Nanobody mutations at an interface with PqqD

The target is coenzyme PQQ synthesis protein D (PqqD) from Turicibacter.

Target sequence: MTLSTVVERNHDIDATEIDGEKVMMDLERGQYFMLNGVGSVIWDLTAEPISVQGIVEKLIAEYEVTADECELEVKDFLHELHHANLVMIHA

Starting nanobody, numbered sequentially along the chain: QLQLVESGGGLVQAGGSMRLSCAASGTDTPYTMGWHRQAPGKQRELVAKIEGGRDTYDDSVKGRFTISRDNTKNTVYLQMNSLKVEDTAVYYCAAILRPGFMLSYWGQGTQVTVSS

Modelled complex:
Amino acid sequence: MTLSTVVERNHDIDATEIDGEKVMMDLERGQYFMLNGVGSVIWDLTAEPISVQGIVEKLIAEYEVTADECELEVKDFLHELHHANLVMIHA
Amino acid sequence: QLQLVESGGGLVQAGGSMRLSCAASGTDTPYTMGWHRQAPGKQRELVAKIEGGRDTYDDSVKGRFTISRDNTKNTVYLQMNSLKVEDTAVYYCAAILRPGFMLSYWGQGTQVTVSS
């Protein structure tokens, strides 16, 4: 995964917001997920295809974090979301 | 990828005991695992969690409930002793795989009913 990697949320996953948190449901596994804070912001950014760099740029404009720290954390988070089938990685 | 499988729960008389189990399947050991509960008409509340080797308990269950973890099975247990009618709730297993962005994984919940 690089700064130019493009990601997009998996639109087959239903999501809603309750009390400022995102709630996503995997009915086949009987498991659901919740996101809050910056994770919820990133989830919103992936509503349309967006590069890792695009996400990092948006986050460093709003939060006190260095670009290098942000890139590392964003990549780790997107990797987790991809393993959970919550986001798609485009080739 | 991380999937939570809950077991345990059911009907028990006040003063009795019950043990809940939650297995986390996947390749990674979760950073946090624990239990929340939601009684009818109330908000979901933390019961107990293990985070980085530290146990945290709600004051209402201290001394009665014990959380434990078997890292070889990625399984957390909630031993509930001296159960009271007010412990009646749906109990949810929850896990956080990595600190930071606060993605949490939740099971379907298991009903615990304490009768007098």

All structures and outcomes here are computed predictions, untested by experiment.

1. Problem: In the binder's CDR3 loop, Ser104 pairs backbone to backbone with target Met34, while Tyr105 rests on target Phe33 and hydrogen-bonds to Glu80. How does Ser104Asn+Tyr105Asn compare with the start?

Solution: It comes out behind in the prediction, so the start remains the running best. The variant has no reliable placement on the target. Losing the aromatic ring may matter, but the two mutations cannot be judged separately.

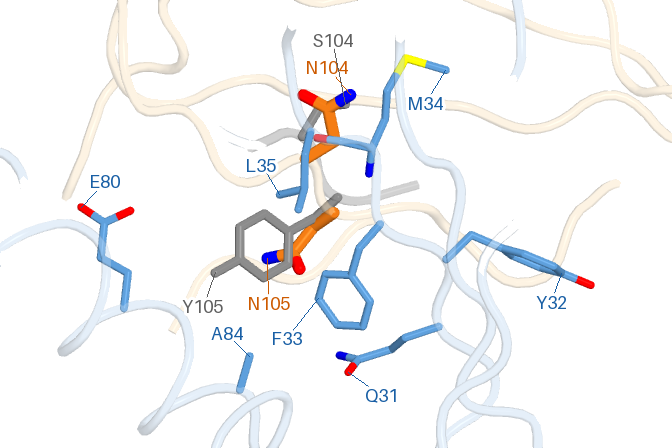
Ser104Asn+Tyr105Asn near target Phe33, Met34 and Glu80, with old side chains gray, new ones orange and target residues blue. Here and below, any dashes link polar atoms that lie close in one sampled model; a bond that most other predictions lack is treated as absent in the text.

2. Problem: Binder Leu103 nestles among target Phe33, Leu35, Glu80, Leu81 and Leu86, beside the backbone link from binder Ser104 to target Met34. What does Leu103Val+Ser104Asp do?

Solution: The pair is expected to hurt and is dropped. Its binding geometry is uncertain. Valine may be too short for this largely hydrophobic patch, though the added charge could also be responsible.

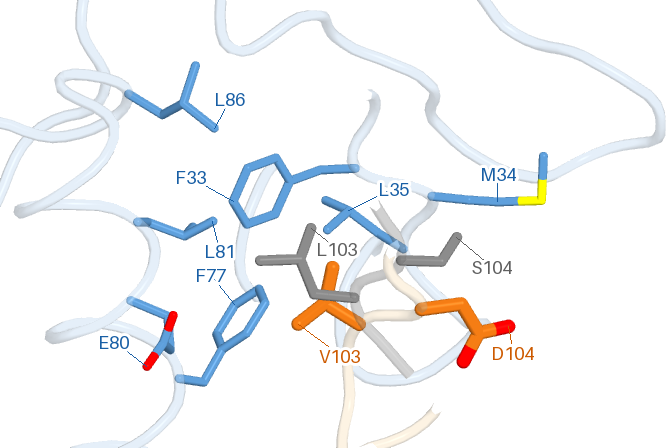
Leu103Val+Ser104Asp with target Phe33, Met34, Leu35, Leu81 and Leu86.

3. Problem: Binder Tyr105 contacts target Phe33 and Glu80. How does the positively charged substitution Tyr105Arg fare?

Solution: It is inferior by the score and is not kept. No dependable pose emerges. Arginine could in principle pair with the glutamate, but that possibility apparently does not make up for the ring.

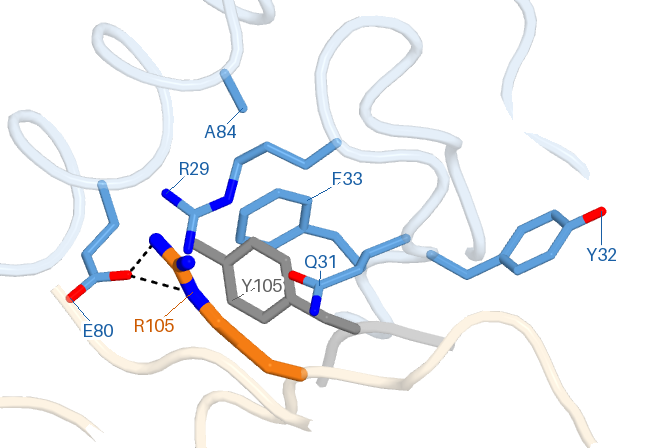
Tyr105Arg with target Gln31, Phe33 and Glu80.

4. Problem: Binder Phe101 lies against target Val38, Gly39, Ile42, Glu73 and Phe77, and binder Tyr105 meets target Phe33 and Glu80. What follows when Phe101Trp+Tyr105Trp enlarges both rings?

Solution: The variant falls behind the running best in the prediction. It cannot be placed with confidence, so crowding by one or both tryptophans is only a guess.

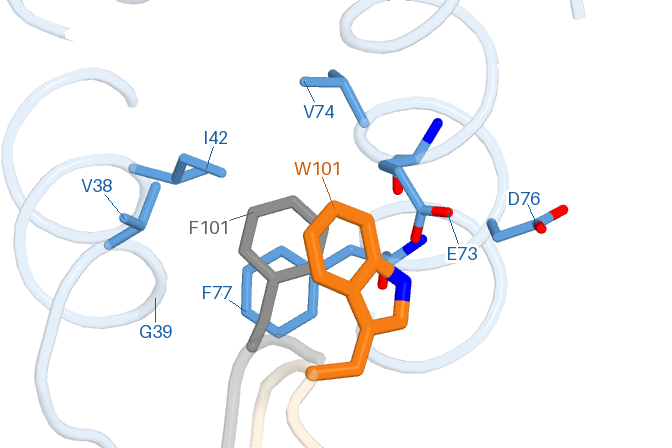
Phe101Trp, overlaid on the earlier design's pose, with target Val38, Gly39, Ile42 and Phe77.

5. Problem: Phe101Lys+Tyr105Phe replaces the binder's ring near target Val38 and Phe77 with a charged chain, and removes the hydroxyl from the tyrosine bonded to target Glu80. What is the result?

Solution: The score is about level, and the start stays the running best. Binder Lys101 lies along target Glu80 and forms a salt bridge with Asp76, which binder Arg98 now bridges too. Binder Phe105 still rests on target Phe33. The new charge pairs may offset the lost contacts.

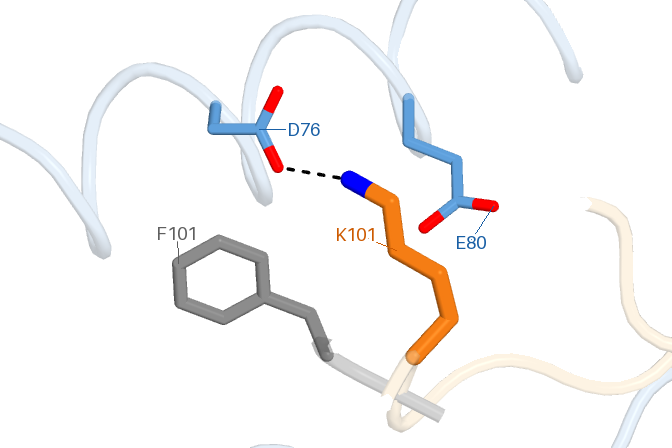
Phe101Lys with target Asp76 and Glu80, the old binder overlaid on the new pose.

6. Problem: Binder Leu97, in CDR3, leans on target Glu80. Does Leu97His help or hurt?

Solution: It is expected to hurt and is set aside. With no trustworthy pose, there are no contacts to explain why the polar ring does worse than leucine.

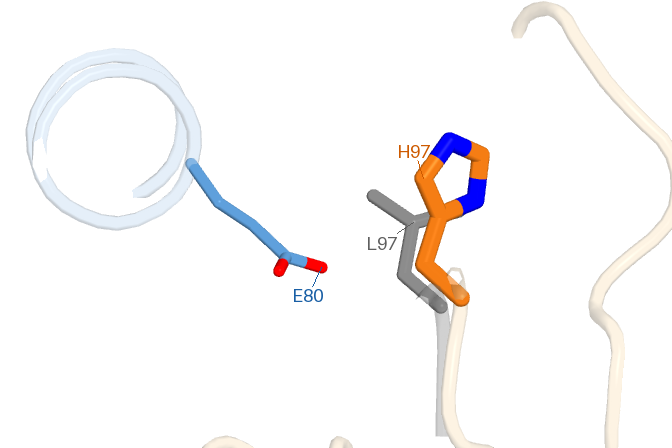
Leu97His beside target Glu80.

7. Problem: Tyr105Met puts a flexible, nonpolar chain where the binder's tyrosine meets target Phe33 and Glu80. How does it compare?

Solution: Methionine is inferior by the score, leaving the running best unchanged. The complex is not confidently modelled. Alongside the arginine result, this suggests that a long, flexible chain substitutes poorly for a flat ring here.

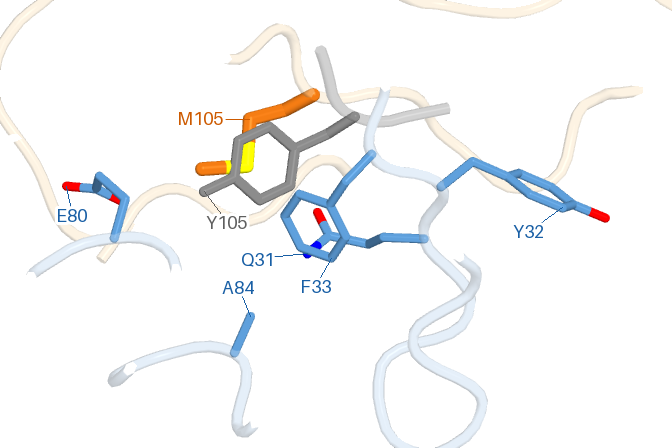
Tyr105Met with target Phe33, Glu80 and Ala84.

8. Problem: Binder Met102, in CDR3, only grazes target Met34, Leu35 and Asn36. What does Met102Asp do?

Solution: It comes out far ahead in the prediction and becomes the running best. Binder Asp102 settles against target Asn36, and their backbones hydrogen-bond. The target passes from a loop into a helix here, and a short, negative side chain probably suits the exposed backbone NH groups at the helix's start.

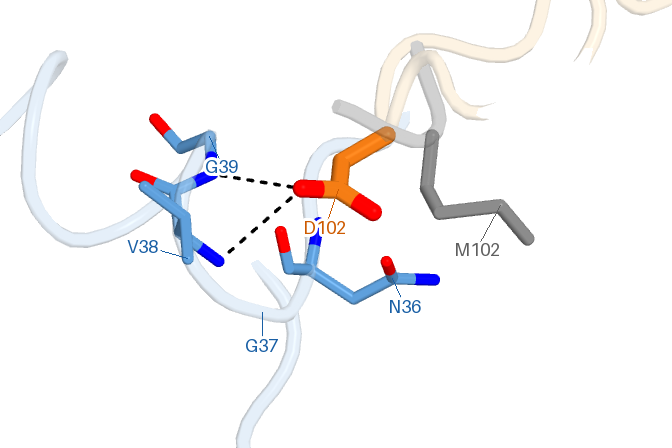
Met102Asp with target Asn36, Gly37, Val38 and Gly39.

9. Problem: In the running best, binder Leu97 touches target Glu80 and binder Phe101 touches target Phe77. How does Leu97Ser+Phe101Ser fare?

Solution: The pair is superior by the score and is carried forward. Binder Ser97 makes no lasting contact, but Ser101 hydrogen-bonds to target Glu80. Binder Arg98 also meets that glutamate, and binder Asp28 bonds to target His83. Hydrogen bonds from binder Tyr105 to target Glu80 and from the binder's Ser104 side chain to target Met34 disappear. Smaller side chains may let the loop resettle along the helix, though neither mutation is tested alone.

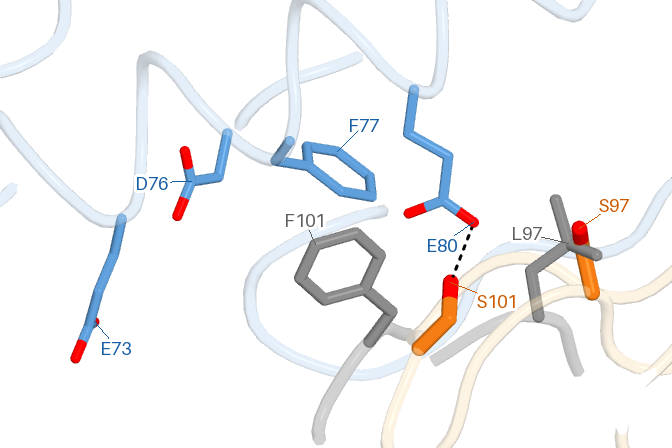
Leu97Ser+Phe101Ser with target Asp76, Phe77 and Glu80.

10. Problem: Binder Ser97 has no stable partner, while binder Arg98 lies against target Glu80 in a salt bridge. What is the effect of Ser97Leu+Arg98Lys?

Solution: It is expected to help, and this variant takes over as the running best. Binder Lys98 bridges to target Asp76, the restored Leu97 just brushes target Glu80 and His83, and binder Asp102 gains contact with target Phe77. The relocated salt bridge is a plausible cause, but leucine may also support the loop's shape.

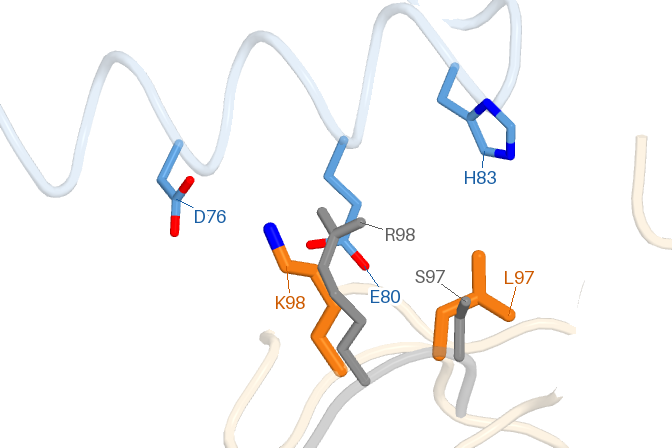
Ser97Leu+Arg98Lys with target Asp76, Glu80 and His83.

11. Problem: Binder Asp28, in CDR1, touches and hydrogen-bonds to target His83. Binder Asp102 bonds to the backbones of target Asn36 and Gly39 and touches Phe77. Where does Asp28His+Asp102Gln rank?

Solution: It lands far behind in the prediction, so both aspartates stay. Binder His28 has no lasting contact. Gln102 keeps the backbone link to target Asn36 and still touches Gly39 and Phe77, but lacks the hydrogen bond to Gly39. Binder Tyr105 also loses contact with target Gln31. Either missing aspartate could account for the drop.

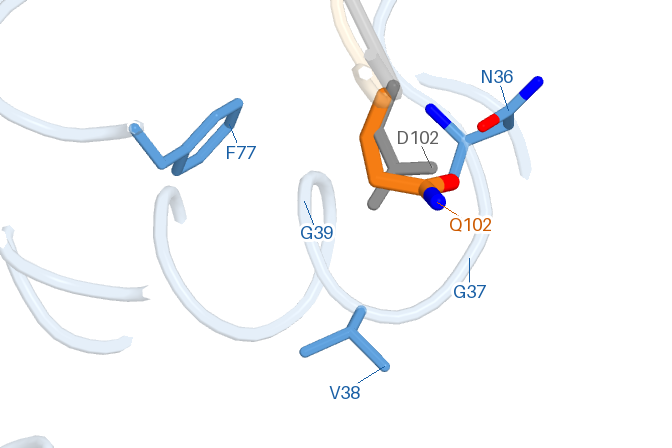
Asp102Gln with target Asn36, Gly39 and Phe77.

12. Problem: Binder Tyr105 now sits against target Gln31 and Phe33. What happens with the branched side chain of Tyr105Ile?

Solution: It is far inferior by the score and is discarded. Ile105 retains only target Phe33. Binder Trp106 loses its backbone bond to target Gln31, although binder Leu2 and Gln3 gain contacts there. Binder Asp102 leaves target Phe77 and gains a bond to the backbone of Val38. The ring may help position the surrounding interface.

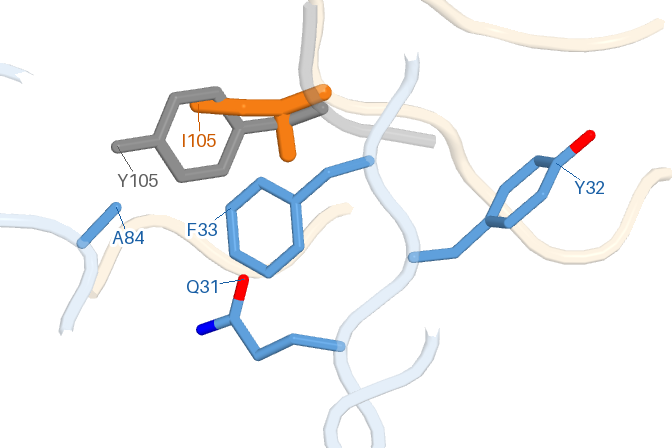
Tyr105Ile with target Gln31, Tyr32 and Phe33.

13. Problem: Binder Asp28 bonds to target His83, and binder Tyr105 spans target Gln31 and Phe33. How does the nonpolar pair Asp28Met+Tyr105Leu do?

Solution: It is expected to hurt greatly, and the running best stands. Met28 only skims target His83, while Leu105 keeps the tyrosine's neighbours. Binder Leu2 gains a bond to target Gln31, but binder Gln1, Asp102 and Trp106 lose links to target Arg29, Phe77 and Gln31, respectively. The missing His83 bond, the missing ring or both may be responsible.

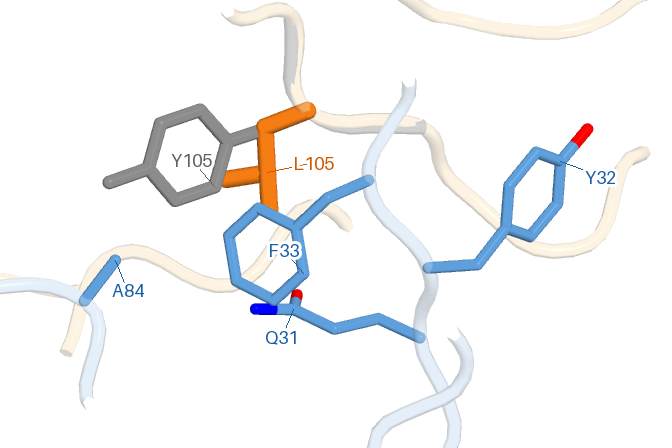
Tyr105Leu with target Gln31, Phe33 and Ala84.

14. Problem: Asp28Thr+Tyr105Asn places small polar residues at the same binder positions, facing target His83 and target Gln31 and Phe33. What is the outcome?

Solution: The prediction puts it far behind, and it is not adopted. Thr28 finds no stable partner, and Asn105 keeps only target Phe33. Target Gln31 loses backbone bonds with binder Leu4 and Trp106 while gaining one with Leu2, and binder Asp102 parts from target Phe77. Polarity alone seems insufficient at one or both positions.

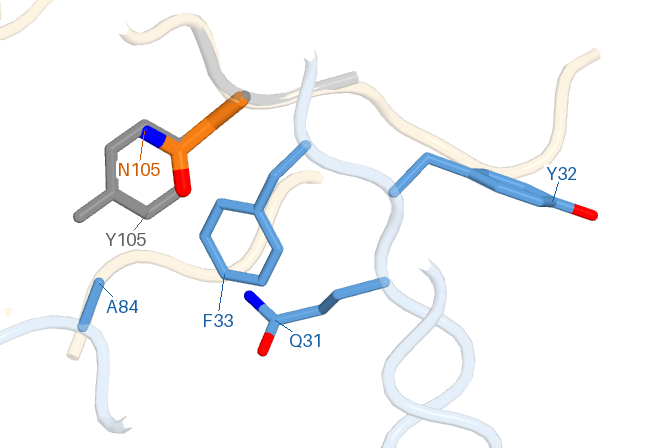
Tyr105Asn with target Gln31, Tyr32 and Phe33.

15. Problem: Binder Asp28 engages target His83, and binder Ser104 pairs with the backbone of target Met34. What does Asp28Glu+Ser104Pro do?

Solution: By the score it is far inferior to the running best, and its placement is unresolved. Proline lacks a backbone NH and probably disrupts the strand pairing, although the longer glutamate may contribute.

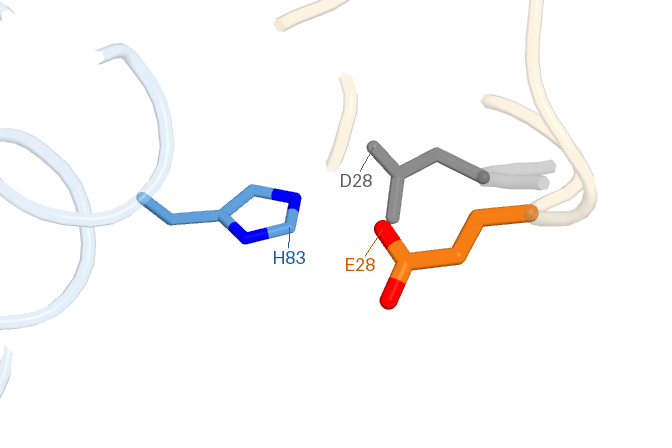
Asp28Glu, overlaid on the earlier design's pose, beside target His83.

16. Problem: Binder Leu97 lightly touches target Glu80 and His83, and binder Ser104 shares a backbone bond with target Met34. How does Leu97Tyr+Ser104Asn compare?

Solution: This pair is expected to hurt greatly and is not kept. Tyr97 grazes target Glu80, and Asn104 preserves the backbone bond. The contacts change too little to explain the result.

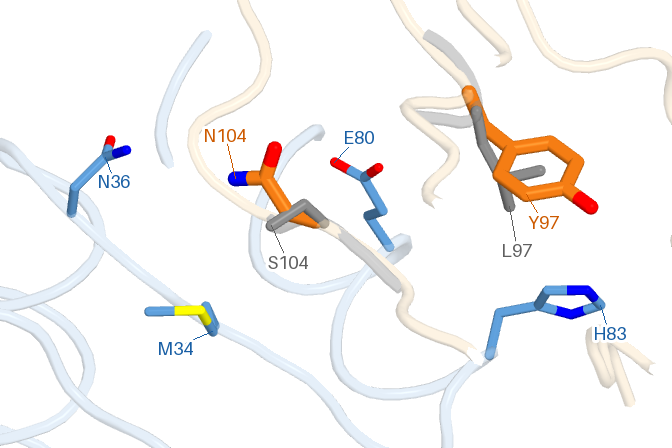
Leu97Tyr+Ser104Asn with target Met34, Asn36, Glu80 and His83.

The best design overall comes from round 10. It differs from the start by Arg98Lys+Phe101Ser+Met102Asp, comes out far ahead of it in the prediction, and has a confidently modelled interface.

Final sequence: QLQLVESGGGLVQAGGSMRLSCAASGTDTPYTMGWHRQAPGKQRELVAKIEGGRDTYDDSVKGRFTISRDNTKNTVYLQMNSLKVEDTAVYYCAAILKPGSDLSYWGQGTQVTVSS

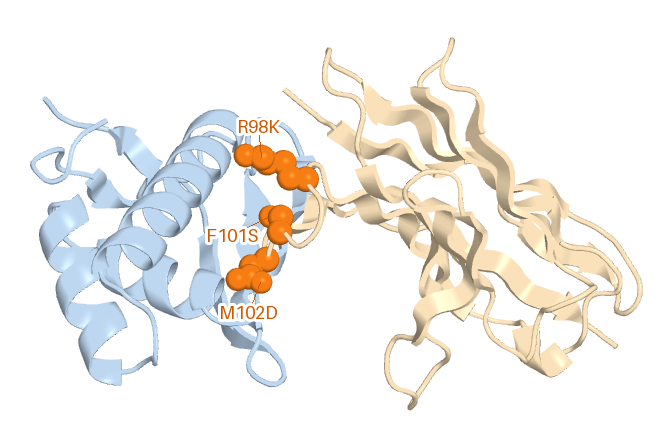
The final complex, with the target pale blue, the binder pale orange and the side chains of Arg98Lys+Phe101Ser+Met102Asp as orange spheres.

The predictions favor a binder that runs along the target's strand and adjoining loop, with the backbones of binder Asp102, Ser104 and Trp106 paired to target Asn36, Met34 and Tyr32. Large side chains pack around this link: binder Leu103 in the patch around target Leu35 and Leu81, Tyr105 against target Gln31 and Phe33, and Trp106 across target Tyr32 to Met34. Binder framework residues Gln1, Leu4 and Gln108 add hydrogen bonds along target Arg29 to Gln31.

Toward the target's helices, the predictions favor polar partners. Aspartate at binder position 102, beside target Asn36 and Gly39, has the clearest support because it is tested alone. Binder Lys98 facing target Asp76, Ser101 facing target Glu80 and Asp28 facing target His83 are supported only through paired mutations.

The predictions disfavor nonaromatic residues at binder position 105 and histidine at 97. Tyrosine at 97, tryptophan at 101 and 105, glutamine at 102, valine at 103, and replacements for Asp28 or Ser104 also look best avoided, although each is seen only alongside another mutation.